The target is an EthD family reductase from Cobetia crustatorum: MIKVNVLYPNGPQATFDFDYYRNTHLPLVAELLGDALQDKHVEMGLDASPGGEKAPYIAIGSLYFATVEAFHASLGPHAEQLMADVINFTNTQPSFQVSELL

The starting binder is a nanobody, numbered sequentially along its chain: QVQLVESGGGLVQAGGSLRLSCVVSGSIDNALFMGWYRQAPGKQRELVAAILAGILPLYVDSVKGRFTISKDNAKKTVYLQMNSLKPEDTADYFCNLLLLNKKVLRVWGQGTQVTVSS

A model of the two together, with the target as the first chain:
């Protein structure tokens, strides 16, 4: 099983609409990717570092797939549409980490 | 207004290589999506390769291991290196960008033709 973290960087001007992401964006991802998407959620960054630093990410989206191949095959036809939706919930540019669950 | 100009297409023998370039008239630093699509005669346009948020490459299975998408922000250029070309790769190739400005700006190029002979 693999996890795709979508990392939305924090910053002084960063904004993130959690209600839109939870109620519109993630459901859209699930609709377009279908059975390939095994689970999904979003995490809100907390300013909980020992030194009081702000969270490095305002939000982290998490998507779960059986394999990297399943992720690429399901996302490819819909990637442009899903990336176009980003402006509707954040002014940040996301980054990605693809990882294997051990 | 942002414009895209593709180049590097042509006639090549099977097994050969081509490098496609997509020159952008503006900055690509804030691109949410940089994609290469292709369209063969009588077929629908299909994704070939993309870079998501300037960092995550994505390839369709038919080109994986043979094609490489890349970018050069200083040159405002997106590349598609095409190796081990097959006749099935014959198509018009199009560059597509999504740019984050106050709105999402979607831009397409005019295309460059690739013909792979057996």
């Amino acid at each position: 099983m693999i996890k795709v973290n979508v990392l939305y960087p924090n910053g002084p001007q960063a904004t993130f609409d959690f209600d839109y992401y939870r109620n519109t964006h993630l459901p859209l991802v699930a609709e377009l990717l279908g059975d390939a998407l095994q689970d999904k959620h979003v995490e809100m960054g907390l300013d909980a570092s020992p030194g009081g630093e702000k969270a490095p990410y305002i939000a982290i989206g998490s998507l779960y797939f059986a394999t990297v191949e399943a992720f690429h095959a399901s996302l490819g036809p819909h990637a442009e549409q899903l990336m176009a939706d980003v402006i509707n919930f954040t002014n940040t540019q996301p980054s990605f980490q693809v990882s294997e669950l051990l | 207004q942002v414009q895209l100009v593709e180049s590097g297409g042509g006639l090549v023998q099977a097994g050969g290589s081509l490098r496609l370039s997509c020159v952008v008239s503006g900055s690509i630093d804030n691109a949410l999506f940089m994609g290469w699509y292709r369209q063969a005669p009588g077929k629908q346009r299909e994704l070939v390769a993309a870079i998501l948020a300037g960092i995550l490459p994505l390839y369709v299975d038919s080109v994986k291991g043979r094609f490489t998408i890349s970018k050069d922000n200083a040159k405002k250029t997106v590349y598609l290196q095409m190796n081990s070309l097959k006749p099935e790769d014959t198509a018009d190739y199009f560059c597509n960008l999504l740019l984050l400005n106050k709105k999402v700006l979607r831009v397409w190029g005019q295309g460059t033709q690739v013909t792979v002979s057996s």

Nothing here is measured; all structures and effects on binding are a model's predictions.

Problem 1. Binder Ala53 rests on the target's Pro94 and Phe96, and binder Leu100 on its Ile87. What does Ala53→Gly/Leu100→Gln do?

Solution. The design is predicted to bind better, and both edits stay. Gly53 only grazes the target and binder Ile55 leaves Phe96, but Gln100 hydrogen-bonds to the backbone of target Thr90. An amide may suit this loop better than leucine, though either edit could explain the gain.

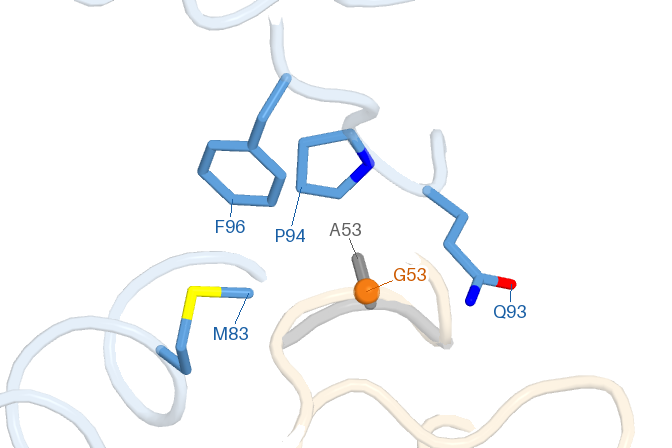
Ala53→Gly, with the old side chain in gray, the new residue in orange, and target Met83, Gln93, Pro94 and Phe96 in blue. Here and below, any dashes link polar atoms that lie close in one sampled model; only those that persist from model to model count as bonds in the text.

Problem 2. In the best design so far, Val104 of CDR3 touches target Ile87. How does Val104→Leu fare?

Solution. It ranks better and is carried forward. Leu104 keeps Ile87 and adds target Ala84, so the longer side chain probably covers more of the helix's nonpolar face.

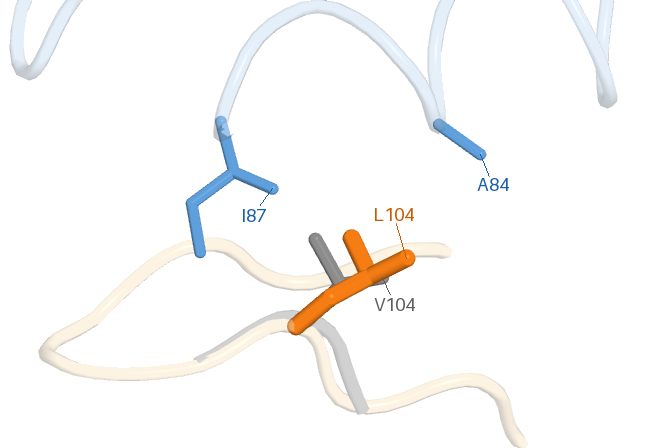
Val104→Leu beside target Ala84 and Ile87.

Problem 3. In CDR1, Asn30 brushes target Gln93, and Ala31 hydrogen-bonds to it through the binder's backbone. What comes of Asn30→Asp/Ala31→Leu?

Solution. The predicted effect is negative, and the pair is dropped. Both contacts persist, while a backbone bond that binder Gly53 has meanwhile formed with Gln93 disappears. The added charge and bulk find no new partner, but the contacts do not clearly explain the decline.

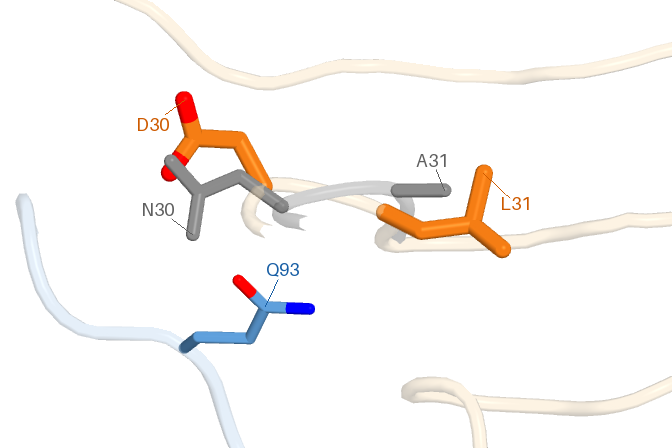
Asn30→Asp/Ala31→Leu near target Gln93.

Problem 4. Binder Ile55 lies against target Ser95, and binder Leu98 against target Glu80, Met83 and Ala84. What happens with the more polar Ile55→His/Leu98→Asn?

Solution. The ranking hardly moves, and neither edit is kept. His55 retains Ser95, touches target Phe96 and bonds to its backbone. Asn98 hydrogen-bonds to Glu80 but gives up Met83 and Ala84. New polar bonds may just offset lost nonpolar contact.

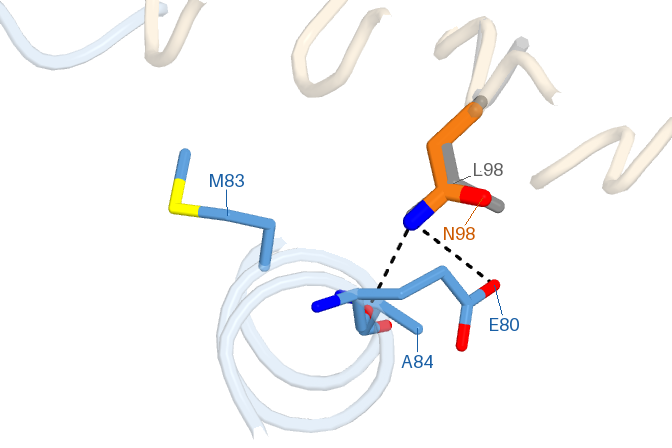
Leu98→Asn with target Glu80, Met83 and Ala84.

Problem 5. Binder Leu32 meets target Met83 and Val86, binder Phe33 covers target Ala79, Glu80 and Met83, and binder Lys102 skims target Ile87. Where does Leu32→Met/Phe33→His/Lys102→Met rank?

Solution. It ranks worse and is discarded. Met32 adds target Gln93 and Pro94, but His33 loses Met83, and Met102 has no lasting partner. A smaller, polar ring at 33 plausibly covers the helix less well, although the trial does not isolate it.

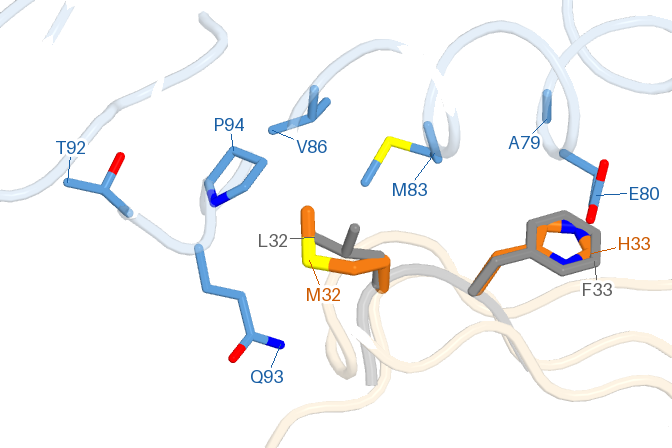
Leu32→Met/Phe33→His among target Ala79, Glu80, Met83, Val86, Gln93 and Pro94.

Problem 6. Gly54 in CDR2 makes only faint contact with target Gln93. Does adding a side chain, by Gly54→Gln, matter?

Solution. The predicted effect is neutral, so the edit is not adopted. Gln54 is just as loosely engaged. Binder Gly53 loses its backbone bond to Gln93, which suggests that this bond counts for little.

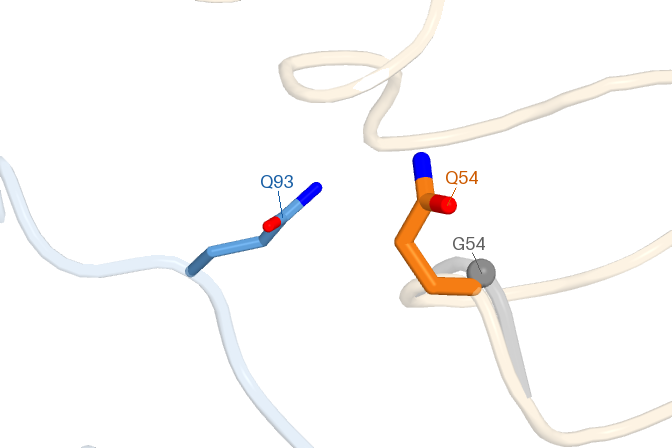
Gly54→Gln next to target Gln93.

Problem 7. Binder Phe33 sits on target Ala79, Glu80 and Met83. In CDR3, Gln100 touches target Ile87 and bonds to the target's Thr90 backbone, while Arg106 forms a salt bridge with Glu80. What follows from Phe33→Met/Gln100→Tyr/Arg106→Glu?

Solution. This design is predicted to bind far worse and is set aside. Met33 loses Met83, Tyr100 leans on target Ile87 and Asn91 without the backbone bond, and Glu106 puts a negative charge beside Glu80. Repulsion is a likely contributor, alongside the other two losses.

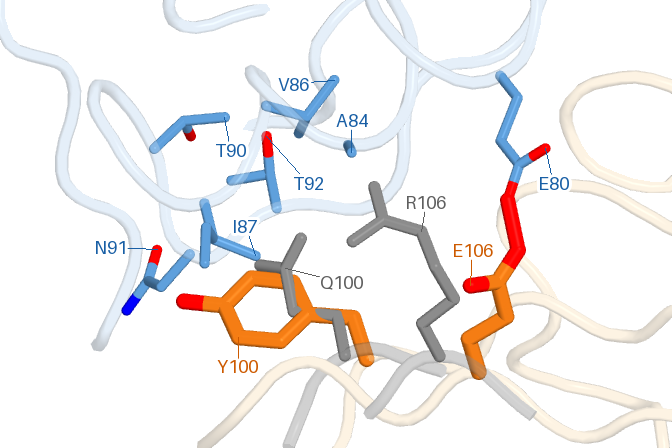
Gln100→Tyr/Arg106→Glu with target Glu80, Ile87, Thr90 and Asn91.

Problem 8. Binder Arg106 pairs with the charge of target Glu80. What about Arg106→Lys alone?

Solution. It ranks about the same, and arginine stays. Lys106 preserves the salt bridge, and binder Tyr37 gains a hydrogen bond to Glu80. Either positive side chain appears to serve.

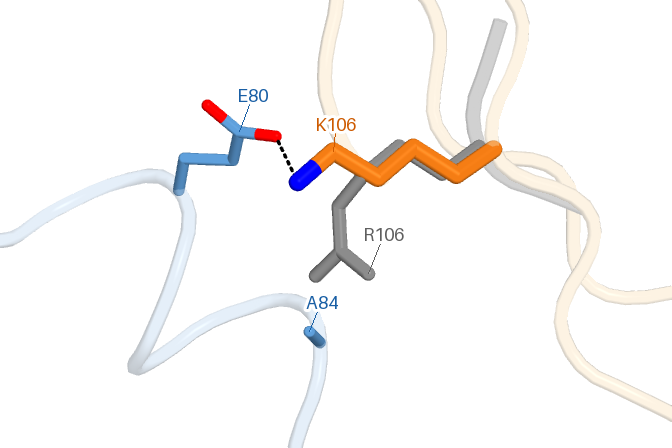
Arg106→Lys beside target Glu80 and Ala84.

Problem 9. The backbone of binder Gly53 bonds to target Gln93, binder Leu58 contacts target His72 and Leu75, and binder Leu104 spans target Ala84 and Ile87. How does Gly53→Leu/Leu58→His/Leu104→Phe compare?

Solution. It ranks far worse and goes no further. The model cannot place the binder reliably, so there are no new contacts to interpret. Crowding by the larger side chains is possible, but no single edit can be blamed.

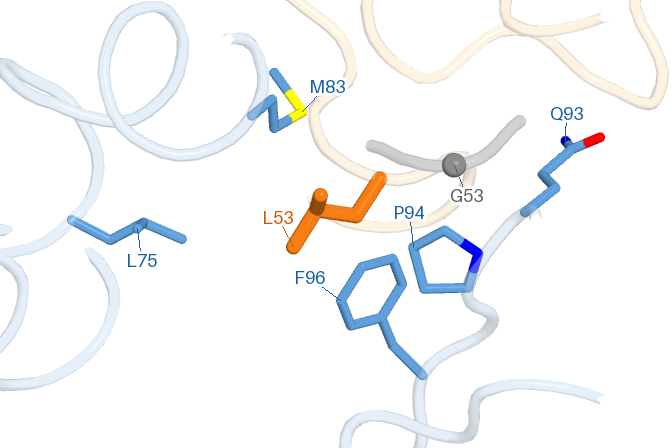
Gly53→Leu with target Leu75, Met83, Gln93, Pro94 and Phe96.

Problem 10. Binder Gly54 grazes target Gln93, binder Ile55 rests on target Ser95, and binder Asn101 has no stable contact. What is the effect of Gly54→Gln/Ile55→Thr/Asn101→Gly?

Solution. The predicted effect is positive, and all three edits join the best design so far. The new residues touch the target only lightly, but binder Gln100 trades its contact with target Ile87 for a second backbone bond, to target Thr92. Glycine next door may let CDR3 settle differently. Since Gly54→Gln alone is neutral, the gain probably involves the other edits.

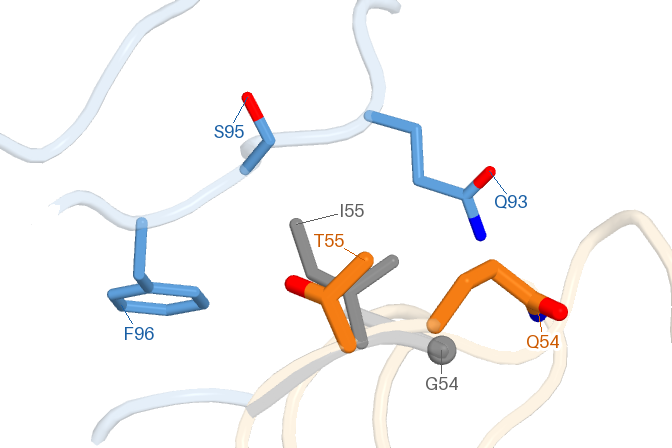
Gly54→Gln/Ile55→Thr along target Gln93, Ser95 and Phe96.

Problem 11. Binder Pro57 brushes target His72, while binder Leu98 and Leu104 together cover target Glu80, Met83, Ala84 and Ile87. What do three aromatic rings, Pro57→Phe/Leu98→Phe/Leu104→Phe, bring?

Solution. The binder is predicted to bind worse, so none is retained. Phe57 remains marginal, Phe98 loses Met83, and Phe104 no longer holds any contact. This helix face seems to accommodate leucines more readily than broad, rigid rings.

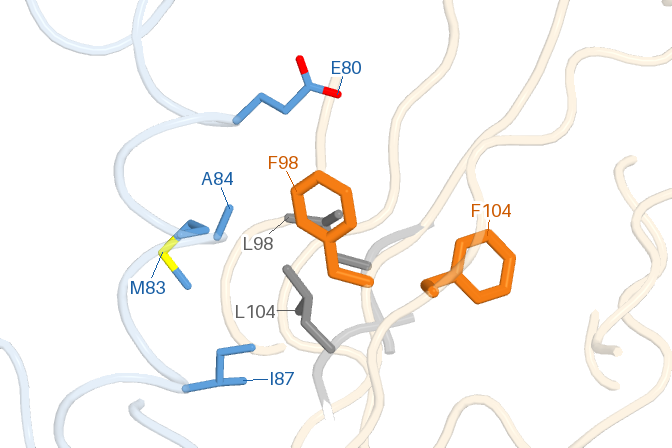
Leu98→Phe/Leu104→Phe facing target Glu80, Met83, Ala84 and Ile87.

Problem 12. Binder Arg106 still makes its salt bridge to target Glu80. How does Arg106→His turn out?

Solution. Predicted binding is essentially unchanged, and arginine is kept. His106 hydrogen-bonds to Glu80, as does binder Tyr37. A salt bridge therefore seems dispensable when the carboxylate has other hydrogen-bond donors.

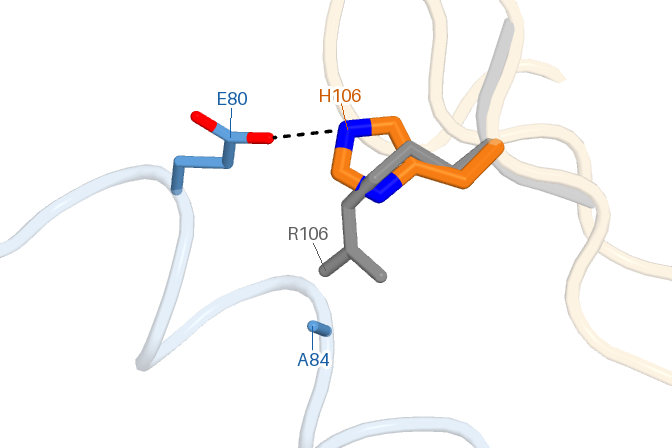
Arg106→His near target Glu80 and Ala84.

Problem 13. Binder Leu32 now leans on target Val86, binder Phe33 on target Ala79, Glu80 and Met83, and binder Lys102 just reaches target Ile87. What does Leu32→Trp/Phe33→Leu/Lys102→Arg do?

Solution. The predicted effect is strongly negative, and the edits are rejected. Trp32 adds target Ile87, Gln93 and Pro94, Leu33 keeps the same partners, and Arg102 finds no steady one. Elsewhere, binder Leu52 loses Ala79 and Met83, and binder Gln100 loses its bond to target Thr90. The bulky tryptophan may win its contacts by displacing others.

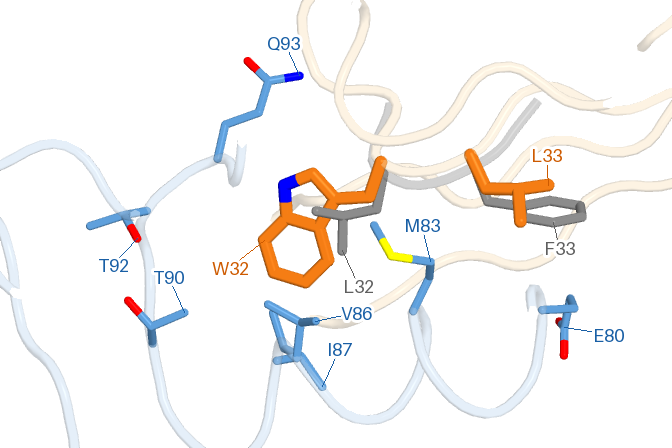
Leu32→Trp/Phe33→Leu amid target Glu80, Met83, Val86, Ile87 and Gln93.

Problem 14. Binder Gln54 skims target Gln93, binder Gln100 bonds to the backbone of target Thr90 and Thr92, and binder Arg106 pairs with target Glu80. Where does Gln54→Gly/Gln100→Arg/Arg106→Lys land?

Solution. It ranks about level with the best design so far, which stands. Gly54 stays peripheral, Lys106 keeps the salt bridge, and Arg100 makes both backbone bonds while touching target Ile87 and Asn91. Position 100 apparently calls for a long hydrogen-bond donor, charged or not.

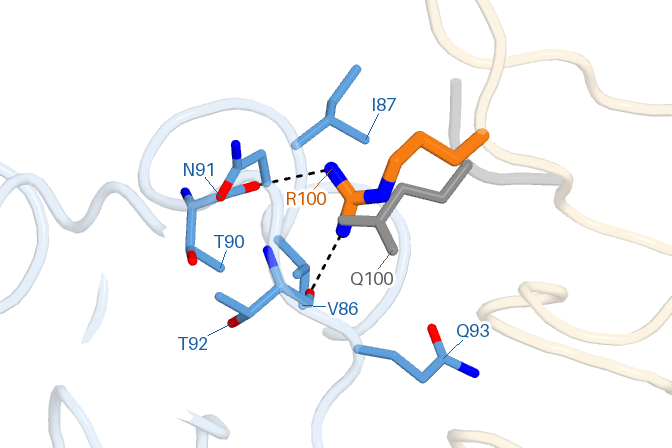
Gln100→Arg with target Ile87, Thr90, Asn91 and Thr92.

Problem 15. Leu56 in CDR2 nestles against target Phe71 and Phe96. What is the result of Leu56→Lys?

Solution. With this one edit the design is predicted to bind far worse, so leucine remains. Lys56 makes no lasting contact, and new hydrogen bonds from binder Gln54 to target Gln93 and Pro94 do not compensate. Burying a charge against two aromatic rings is costly, which probably leaves this hydrophobic site unfilled.

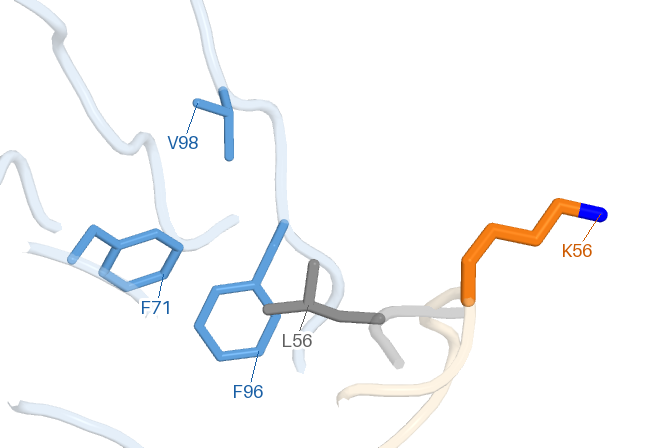
Leu56→Lys by target Phe71, Phe96 and Val98.

Problem 16. Binder Asn30 lightly touches target Gln93, binder Leu52 meets target Ala79, Met83 and Phe96, and binder Leu56 meets target Phe71 and Phe96. How does Asn30→Gln/Leu52→Phe/Leu56→Ile fare?

Solution. It ranks far worse and is abandoned. Gln30 and Ile56 keep the same partners, and Phe52 adds target Leu75. In CDR1, however, Ala31 loses its bond to Gln93, Phe33 loses Met83, and Leu32 shifts from target Val86 to Met83. The larger ring at 52 may push that loop aside, though the other edits could contribute.

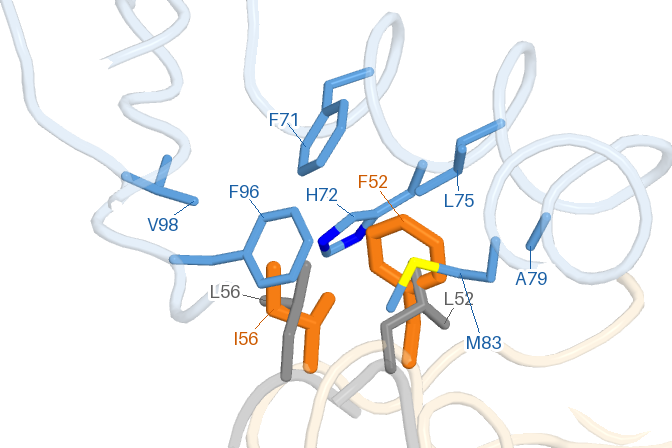
Leu52→Phe/Leu56→Ile among target Phe71, Leu75, Ala79, Met83 and Phe96.

Problem 17. Binder Leu58 lies along target His72, Leu75 and Gly76. What happens with Leu58→Gln?

Solution. The design is predicted to bind about equally well, and leucine stays. Gln58 keeps Leu75 and hydrogen-bonds to His72, while both it and binder Leu47 lose Gly76. This site seems polar enough for a hydrogen bond to stand in for some packing.

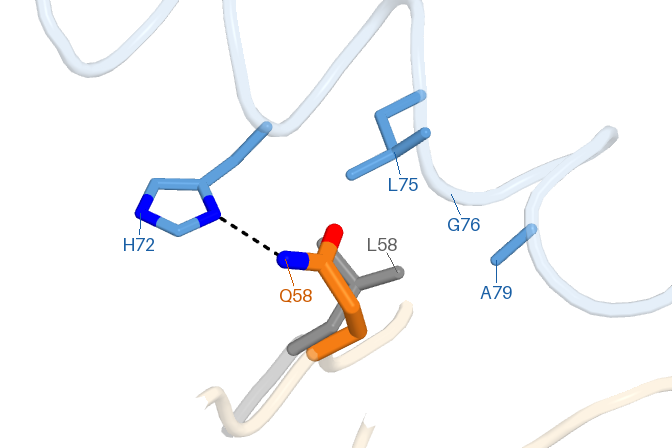
Leu58→Gln beside target His72, Leu75, Gly76 and Ala79.

The best design overall comes from trial 10 and carries Ala53→Gly/Gly54→Gln/Ile55→Thr/Leu100→Gln/Asn101→Gly/Val104→Leu. It ranks far better than the start, and its interface is predicted with confidence.

Its sequence is: QVQLVESGGGLVQAGGSLRLSCVVSGSIDNALFMGWYRQAPGKQRELVAAILGQTLPLYVDSVKGRFTISKDNAKKTVYLQMNSLKPEDTADYFCNLLLQGKKLLRVWGQGTQVTVSS

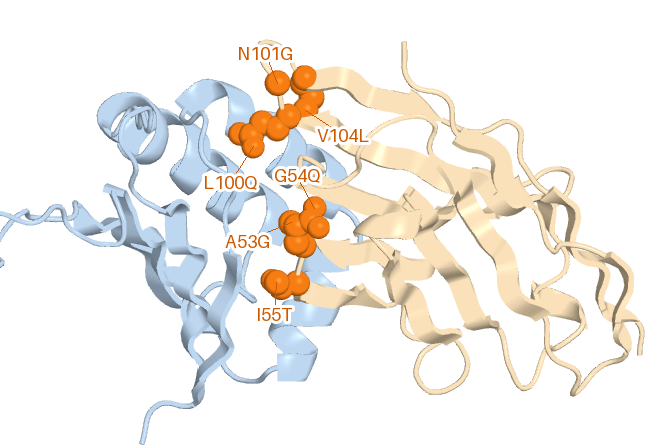
The final complex, with the target pale blue, the binder pale orange, and side chains that differ from the start as orange spheres.

What, then, does this target want? The predictions favor a hydrophobic core of closely fitted side chains. Binder Leu56 against target Phe71 and Phe96 is the clearest case. Binder Phe33, Leu52 and Leu98 surround target Met83, binder Leu32 covers target Val86, and leucine does better than valine at binder position 104, spanning target Ala84 and Ile87.

Around that core, they favor a long hydrogen-bond donor, glutamine or arginine, at binder position 100 for the backbone of target Thr90 and Thr92, perhaps helped by glycine at 101. Target Glu80 accepts arginine, lysine or histidine at binder position 106, and binder position 58 takes leucine or glutamine.

The predictions argue most directly against lysine at binder position 56. From combined edits, and so with less certainty, they also discourage an acid at 106, replacing the phenylalanine at 33, and added bulk at 32, 52, 53, 98 or 104.